# Rebuilding a minibinder against a phage tail protein, one mutant at a time

Our target is a phage tail protein from Ruthenibacterium, and the stretch shown here may be just one domain of it.

Target sequence: MFLNHLNAVEYGVRLLKGWSVKRGSTGASAVKSRMSAAFNVMGSEVSLKTITLPVTIKGRDQHEAAARLSAWEAALAGGKVELQLPDGFLYDAYLKSCGEPSYDLPWLISNTYVLEGVQRGPLLSLKAQPDVPFTVKGTAPRIGCRIAATVPDGADSFSMAGVTFTGVAAGDMLCIDGLTIRVLVNGAPGLQKCDIIEWPYLKPGLNTVPGDSAMTVDYYPIYY

Against it we place an 81-residue minibinder, which serves as the first parent.

Starting binder sequence: SELLDELRRLGEEGKRLLKEEPDQDLEESADSIFKFVRDLEKNPEKLDDETERSRVKVIAQYFGQELAEEAERRRRRRRRQ

Folding the sequences together gives this model.
């Protein structure tokens, strides 16, 4: 198990048998309101998972075990966390409840934590040609994405993903970032240069994206 | 009780691994487990309490994981020779 890219053993923590990931509510929740703007693109149809983590926390003695417990719980409670679980998925999650710790031996503590979050894969990147199908991983009905392209020679406007940019020049790097909900031109805010009404999203399986030239598409596979 | 029998079995496996190859961390864990088993043998009524049964299950899972990891590390070393 990894927490925010660190192996849980760095905290003296091991995952016990009986950990689980269960389908939670698909409606509005306090956790959904705390998620990044990218989850707002996915809409209320995204399935949050309820994650139950029974763990042990080990120290060399009682003092170290208690200190490790404190550090572990602070890391879990510090906002949105990334979990990598033995099922091979990543989870963007928030701590929902914390059990009562038990000293099973003087140097061995156990506790159970419940989190809510989104099940995903790692960030995937691909090159997409206009209107040429490409395959998208995941099972959620709407999957947020980031689409980028460079304005071709001789152009002063550019369209991609149903969005038109004007007042741009050849060589400008355009980005419609549906993962962080921003529009960039050459890395600077560019919302005033485009007519975006709706953030782009992908669906499981075959997708096409319209555009004036080749595009880069980045997304996290999201699992229902 | 079946929980105490499981913990005894894990203790015997720990002894077997320590006889094959000494390991200080494993020996310290095994000593703690044997002390805990002896206490339960002298006070078997503690296992009538659900909290104590849960504690025994956690200790057994932890120690079982430690034994399995050590056995796997030893197996990988032997394959590399």
């Amino acid at each position: 198990m990894f927490l925010n890219h660190l192996n849980a053993v760095e905290y003296g923590v091991r995952l016990l048998k009986g950990w689980s990931v269960k389908r939670g509510s698909t409606g509005a929740s306090a956790v959904k309101s705390r998620m990044s703007a990218a989850f707002n693109v996915m809409g209320s149809e995204v399935s949050l998972k309820t994650i139950t983590l029974p763990v042990t926390i080990k120290g060399r003695d009682q003092h170290e075990a208690a200190a490790r417990l404190s550090a572990w719980e602070a890391a879990l409670a510090g906002g949105k966390v990334e979990l990598q679980l033995p099922d091979g998925f990543l989870y963007d999650a928030y701590l929902k409840s914390c059990g009562e710790p038990s000293y099973d031996l003087p140097w061995l503590i156990s506790n159970t934590y419940v989190l809510e979050g989104v099940q995903r894969g790692p960030l995937l990147s691909l090159k997409a040609q206009p209107d040429v199908p490409f395959t998208v991983k995941g099972t959620a009905p709407r999957i947020g994405c980031r689409i980028a392209a460079t304005v071709p020679d001789g152009a002063d406007s550019f369209s991609m993903a149903g969005v038109t940019f004007t007042g741009v020049a050849a060589g400008d790097m355009l980005c419609i970032d549906g993962l962080t909900i921003r529009v960039l031109v050459n890395g600077a805010p560019g919302l005033q240069k485009c007519d975006i009404i709706e953030w782009p999203y992908l669906k499981p399986g075959l997708n096409t994206v319209p555009g004036d030239s080749a595009m880069t598409v980045d997304y996290y596979p999201i699992y229902y | 009780s079946e929980l105490l029998d499981e913990l005894r079995r894990l203790g015997e496996e720990g002894k077997r691994l320590l006889k094959e190859e000494p390991d200080q961390d494993l020996e310290e864990s095994a000593d703690s487990i044997f002390k805990f088993v002896r206490d339960l043998e002298k006070n078997p009524e503690k296992l009538d309490d659900e909290t104590e049964r849960s504690r025994v299950k956690v200790i057994a899972q932890y120690f079982g994981q430690e034994l399995a990891e050590e056995a796997e590390r030893r197996r990988r070393r032997r394959r590399r020779q």

Keep in mind that every structure and every change in binding in this talk comes out of a computational model; none of it has been measured.

## Arg55Lys with Tyr62Ile

The first mutant carries two substitutions on helix 4 of the binder, Arg55Lys and Tyr62Ile. The pair is predicted to compromise affinity for the target, and by a large margin, so the parent stays as it is.

In the parent, the binder's Arg55 packs against target Asp104 and hydrogen-bonds to its backbone. Binder Tyr62 lies across a broad patch of the target, touching Arg14, Thr56, Lys58, Trp107 and Leu108, with a hydrogen bond to Lys58 as well. In the mutant, the model no longer settles on a binding pose it trusts, so there are no new contacts to read. Isoleucine is greasy but has neither an aromatic ring nor a hydroxyl, which may be part of the problem. Because the two substitutions arrive together, we can't divide the blame.

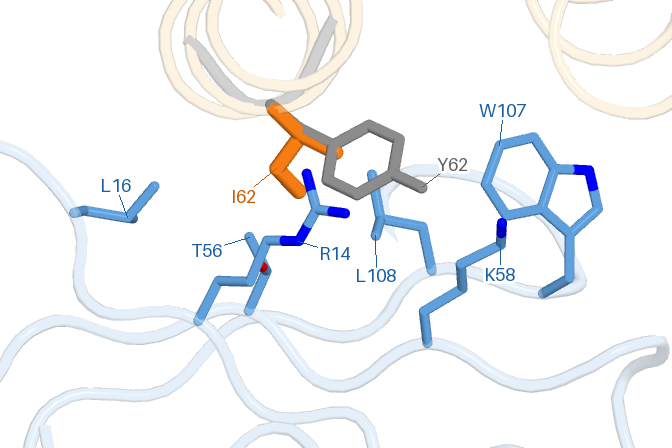
Tyr62Ile laid onto the parent's pose, old side chain gray and new one orange, with target residues Arg14, Leu16, Thr56, Lys58, Trp107 and Leu108 in blue. The close-ups each come from a single predicted structure, whose polar contacts are dashed; some don't hold up in repeat predictions, and the text doesn't count them.

## Arg80Asn

Next we go to the far end of helix 4, almost at the binder's C-terminus, and make Arg80Asn. With this substitution, the interface is predicted to become neither stronger nor weaker, and the parent is kept.

The contacts agree. Arg80 has no steady partner on the target, and neither does Asn80. Swapping a charged side chain for a neutral polar one probably matters little here because nothing on the target is close enough to notice.

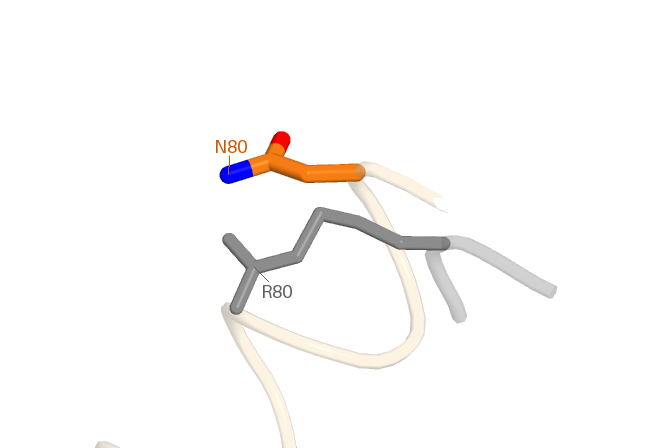
Arg80Asn in the binder, with no target residue close enough to be drawn.

## Ser29Lys with Glu66Ala

This mutant combines Ser29Lys on helix 2 with Glu66Ala on helix 4. Engineered into the parent, the pair is predicted to loosen binding to the target, so we don't carry it forward.

Neither position does much in the parent. Ser29 only grazes target Lys58 and Trp107, and Glu66 only grazes Arg14 and Lys58. Afterward, Lys29 still brushes Lys58, and Ala66 still brushes Arg14. The larger changes are next door: binder Ser32 loses both its packing and its hydrogen bond to Trp107, and Tyr62 loses its hydrogen bond to Lys58. Binder Phe63 picks up packing on Trp107, which evidently doesn't make up for it in the model. One plausible reason is charge, since the mutant adds a positive group near the target's Lys58 and removes a negative one near Arg14. Which substitution matters more remains open.

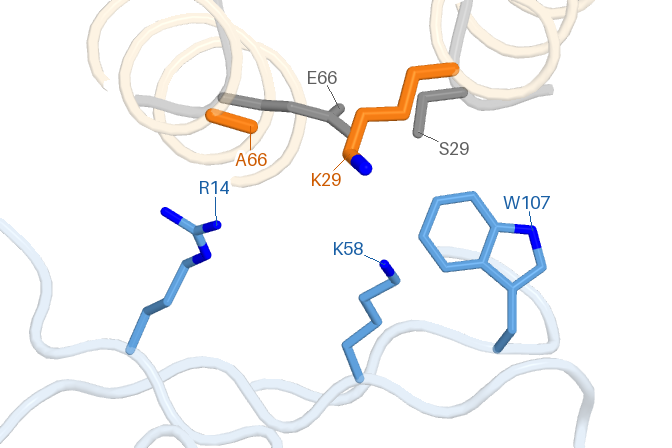
Ser29Lys and Glu66Ala, with target residues Arg14, Lys58 and Trp107.

## Arg55His with Ile59Asn

Back on helix 4, we pair Arg55His with Ile59Asn. The double mutant, modelled against the target, shows a large loss in affinity. The parent stands.

We've met Arg55 and its hold on the backbone of target Asp104. One turn along, binder Ile59 packs on Asp104 and Leu105. With both replaced, the model again finds no pose it can stand behind. Asparagine is polar where isoleucine is greasy, so it likely makes a poorer partner for Leu105. That is an inference about one half of a pair, and the histidine may be just as costly.

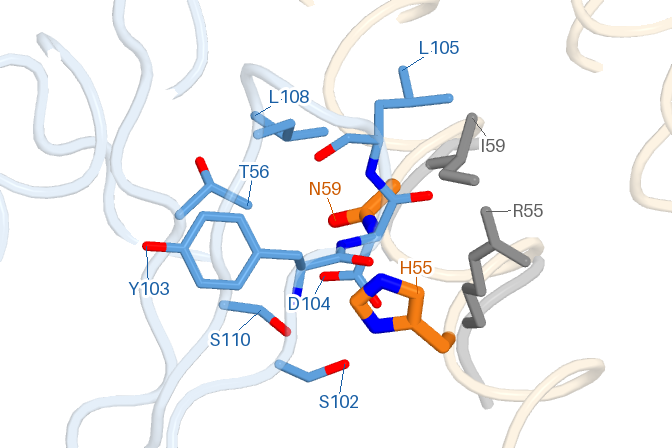
Arg55His and Ile59Asn laid onto the parent's pose, with target residues Thr56, Ser102, Tyr103, Asp104, Leu105, Leu108 and Ser110.

## Val58Ala

Now a single substitution, Val58Ala, on the same helix. It is predicted to weaken binding to the target severely, and the parent remains in place.

Binder Val58 packs on target Leu16, Asp104 and Ser110. Trim it to alanine and the predicted pose is no longer reliable. This mutant is informative because nothing else changes: the loss belongs to position 58. The likely reason is size. Alanine is still nonpolar, but it is smaller and offers less surface to pack with.

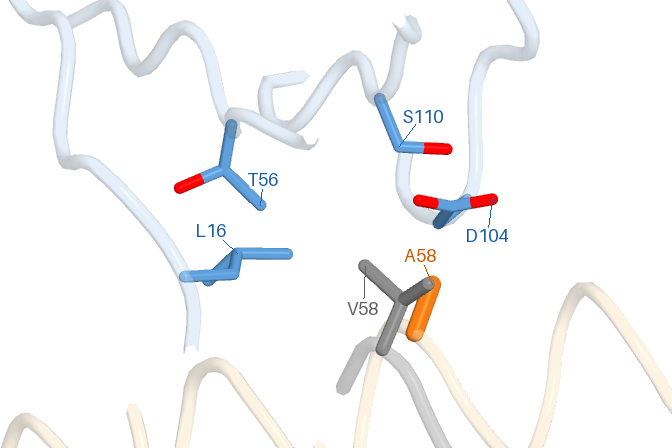
Val58Ala, with target residues Leu16, Thr56, Asp104 and Ser110.

## Arg55Asn with Val58Lys

Here two positions we already know change together, Arg55Asn and Val58Lys. The pair is predicted to compromise affinity for the target, again heavily, and we return to the parent.

The parent's contacts are the ones we've just seen: Arg55 on Asp104, and Val58 on Leu16, Asp104 and Ser110. In the mutant, neither new side chain can be placed with confidence. Lysine is long enough, but it puts a charge where a greasy side chain had been packing against Leu16, which may suit that spot badly. The loss of Arg55 could contribute just as much.

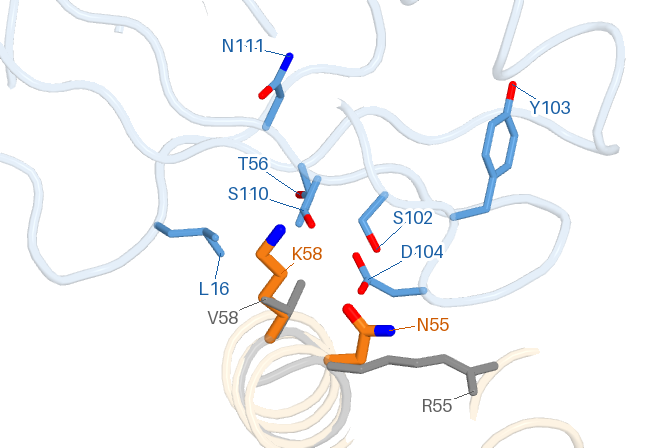
Val58Lys and Arg55Asn laid onto the parent's pose, with target residues Leu16, Thr56, Ser102, Tyr103, Asp104, Ser110 and Asn111.

## Ser29Thr with Glu66Tyr

We revisit positions 29 and 66 with different side chains, Ser29Thr and Glu66Tyr. With both in place, the interface is predicted to become much weaker, and the parent is retained.

Recall that both original residues make only glancing contact with the target, Ser29 with Lys58 and Trp107, Glu66 with Arg14 and Lys58. Even so, the model loses confidence in the whole pose. Those light contacts don't explain so large a drop. We can note that tyrosine is bulky and lacks glutamate's negative charge, in a neighborhood where the target is positive, but the mutant doesn't tell us which substitution does the damage.

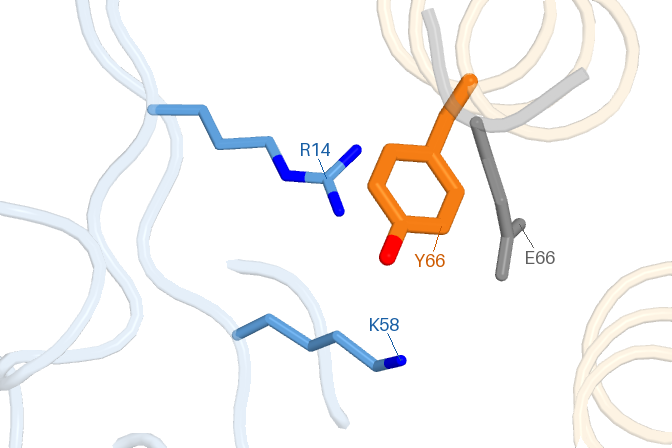
Glu66Tyr laid onto the parent's pose, with target residues Arg14 and Lys58.

## Val58Leu with Glu69Asp

This mutant looks conservative on paper: Val58Leu and Glu69Asp, both on helix 4. Engineered into the parent, the pair is nonetheless predicted to loosen binding to the target by a large margin. It isn't kept.

Val58 has its packing on Leu16, Asp104 and Ser110, while binder Glu69 forms a salt bridge with target Arg14. Neither contact can be read in the mutant, because no trustworthy pose emerges. Leucine keeps the greasy character and aspartate keeps the charge, so the cause may lie in shape or reach. The contacts can't settle that, nor can they separate the two substitutions.

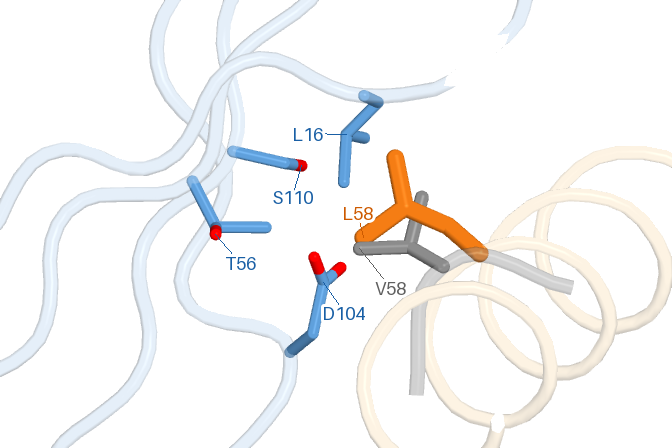
Val58Leu, with target residues Leu16, Thr56, Asp104 and Ser110.

## Gln61Asp

Another single substitution on helix 4, Gln61Asp. The mutant, modelled against the target, shows a plain gain in affinity, and it becomes the new parent.

In the old parent, binder Gln61 packs on target Leu16 and Lys17. Asp61 keeps both of those contacts and adds a hydrogen bond to the backbone of Lys17. Aspartate also brings a negative charge close to a positively charged lysine, which probably helps. Everything from here on is built with Asp61 in place.

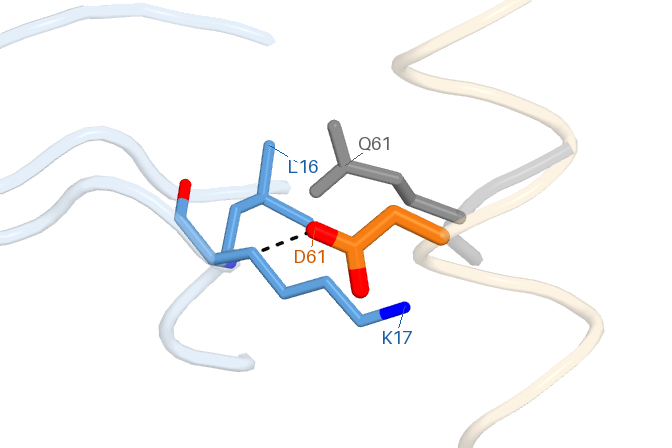
Gln61Asp, with target residues Leu16 and Lys17.

## Ile33Leu

On the new parent we try Ile33Leu, on helix 2. This substitution is predicted to weaken binding to the target, so Ile33 stays.

It's a small swap at a quiet position. Binder Ile33 only skims target Leu105, and Leu33 has no steady contact at all. The rearrangement around it is more telling. Phe63 gains packing on Leu105 and Trp107, but Ser32 loses its hydrogen bond to Trp107, and Val58 and Asp61 both lose their packing on Leu16. Leucine has the same greasy character and the same number of atoms as isoleucine, so the difference is presumably one of shape.

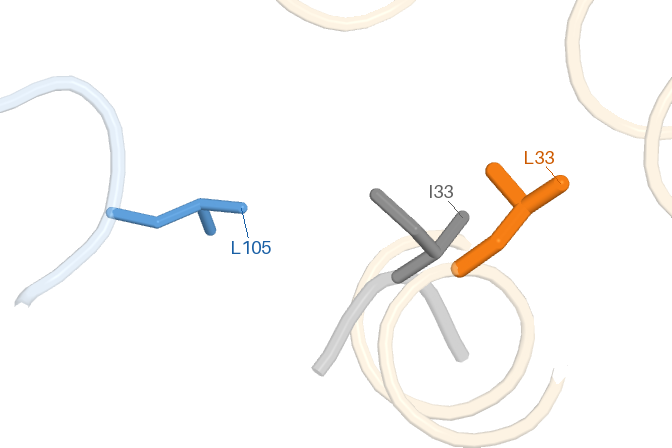
Ile33Leu, with target residue Leu105.

## Ser32Asp with Val58Ile

This mutant joins Ser32Asp on helix 2 to Val58Ile on helix 4. The pair is predicted to boost affinity for the target, a plain improvement, and the double mutant becomes the parent.

Asp32 does what Ser32 did, packing on target Trp107 and hydrogen-bonding to it. At position 58, the valine of the current parent packs on Leu16 and Asp104, whereas Ile58 packs on Leu16 and Ser110. Nearby, Gln65 gains packing on Arg14, while Tyr62 gives up its hydrogen bond to Lys58. Isoleucine is a slightly larger greasy side chain, so it may fill the space by Leu16 better. Still, the two substitutions come as a package, and the gain can't be assigned to either one.

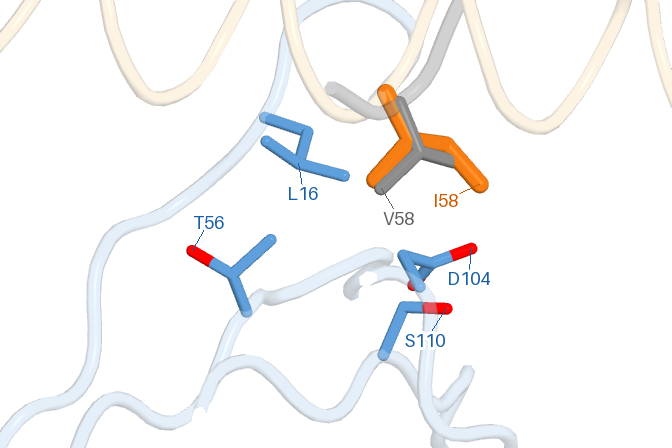
Val58Ile, with target residues Leu16, Thr56, Asp104 and Ser110.

## Ser29Met

We return to position 29, this time alone, with Ser29Met. With this substitution, the interface is predicted to become much weaker, and the parent is unchanged.

In the present parent, binder Ser29 packs on target Trp107. Met29 finds no steady contact, and the disturbance spreads: Asp32 loses its hydrogen bond to Trp107, and Asp61 loses both its packing on Leu16 and its hydrogen bond to the backbone of Lys17. Methionine is much larger than serine, so crowding beside Trp107 is a reasonable guess.

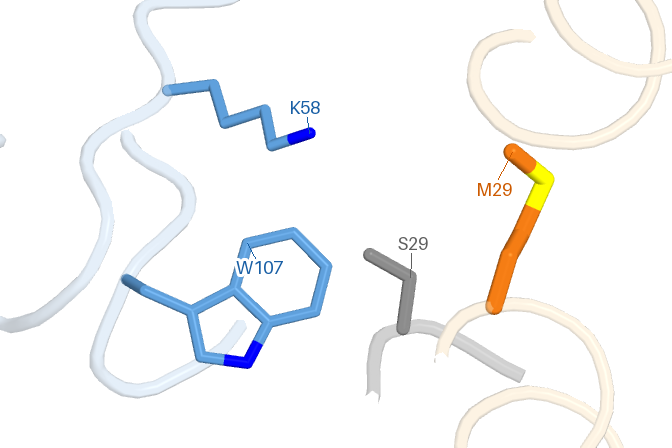
Ser29Met, with target residues Lys58 and Trp107.

## Glu69Arg

At the far end of the contact surface on helix 4, we make Glu69Arg. Engineered into the parent, it is predicted to loosen binding to the target, and Glu69 is kept.

The chemistry here is about as clear as it gets. Glu69 of the binder forms a salt bridge with Arg14 of the target. Arg69 puts a second positive charge close to that same arginine, so an attraction is likely replaced by a repulsion.

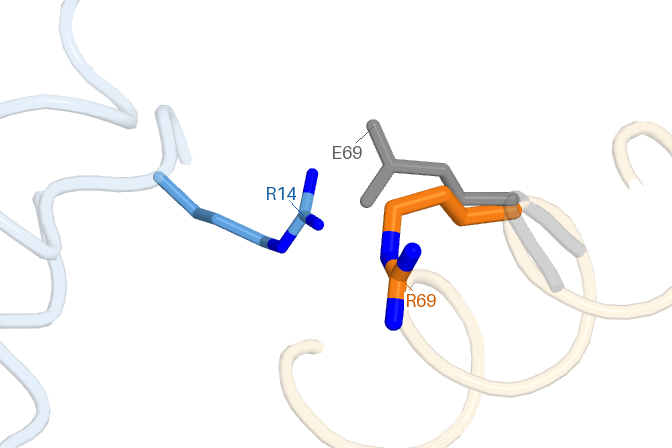
Glu69Arg, with target residue Arg14.

## Glu66Leu

One turn back along the helix from there sits the next substitution, Glu66Leu. The mutant, modelled against the target, shows a loss in affinity, and the parent holds.

Position 66 has become busier since we last looked. In this parent, binder Glu66 packs on target Arg14 and forms a salt bridge with it. Leu66 merely grazes Arg14, and Gln65 loses its packing there too. Ile58 gains packing on Asp104, but that doesn't rescue the prediction. A neutral, greasy side chain can't pair with arginine's charge, which probably accounts for much of the loss.

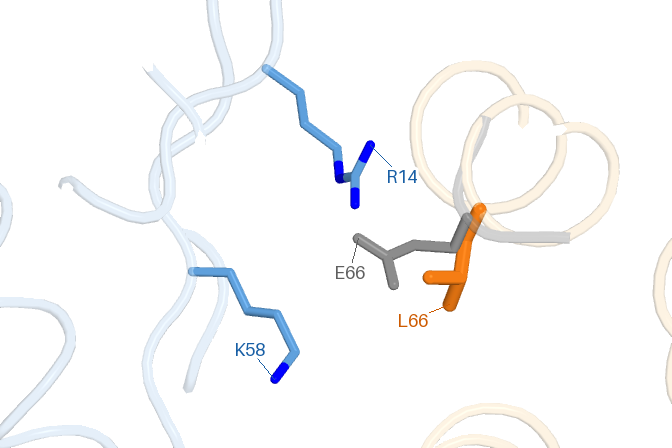
Glu66Leu, with target residues Arg14 and Lys58.

## Arg55Lys with Glu66Lys

Our next mutant puts lysine at two positions on helix 4, Arg55Lys and Glu66Lys. The pair is predicted to weaken binding to the target drastically, and the parent is left as it was.

This time there are contacts to inspect, though in a different pose. Lys55 packs on target Leu16, Thr56 and Asp104 and forms a salt bridge with Asp104, so it is hardly idle. Lys66, by contrast, has no steady contact, and the salt bridge from Glu66 to Arg14 is gone. Reversing the charge near Arg14 is a likely contributor, but with two substitutions and a shifted pose, we can't say how much each one costs.

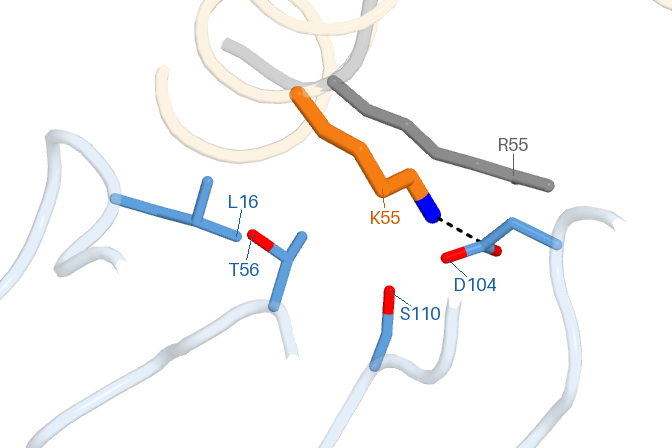
Arg55Lys, with the parent binder laid onto the mutant's pose and target residues Leu16, Thr56, Asp104 and Ser110.

## The design we end with

The best design is therefore the parent that carries Ser32Asp, Val58Ile and Gln61Asp. It is predicted to bind far better than the starting binder, and the model is confident in its interface.

Final binder sequence: SELLDELRRLGEEGKRLLKEEPDQDLEESADDIFKFVRDLEKNPEKLDDETERSRVKIIADYFGQELAEEAERRRRRRRRQ

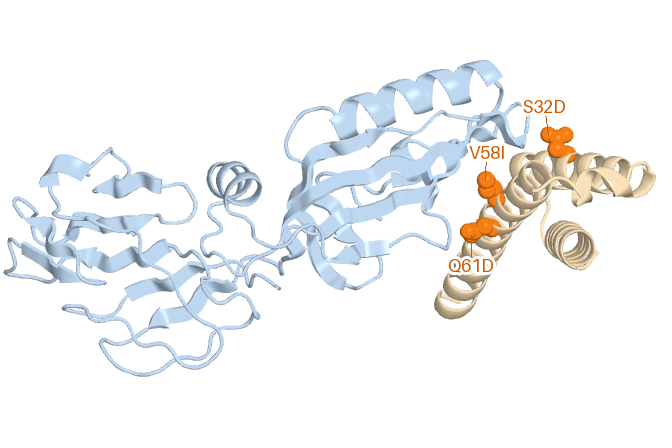
The whole final complex, target in pale blue and binder in pale orange, with the side chains that differ from the start shown as orange spheres.

## What this target wants from a binder

The predictions favor a binder whose helix 4 carries most of the interface, with helix 2 in support around Trp107.

Around target Arg14, they favor negative charge. Glu66 and Glu69 both form salt bridges there, and leucine at 66 or arginine at 69, each tested alone, is predicted to cost affinity. Near Lys17, aspartate at 61 is the clearest gain, since it was tested by itself.

Position 58 wants a greasy side chain of the right size. Alanine alone is predicted to fail badly. Isoleucine appears in a winning pair, while leucine and lysine appear in losing ones, so those three verdicts are less certain.

Beside Trp107, a small side chain at 29 looks safest: methionine alone does badly, and lysine and threonine fare no better in pairs. Aspartate at 32 keeps the contact with Trp107, though its own share of the gain is unknown. Ile33 is best left alone.

Arg55, Ile59 and Tyr62 hold the middle of the interface, around Asp104, Leu105 and the patch beneath the tyrosine. Every mutant that changes them is predicted to be far worse, but always with a second substitution, so keeping them is prudent rather than proven. Out at position 80, beyond the target's reach, the choice between arginine and asparagine appears to matter little.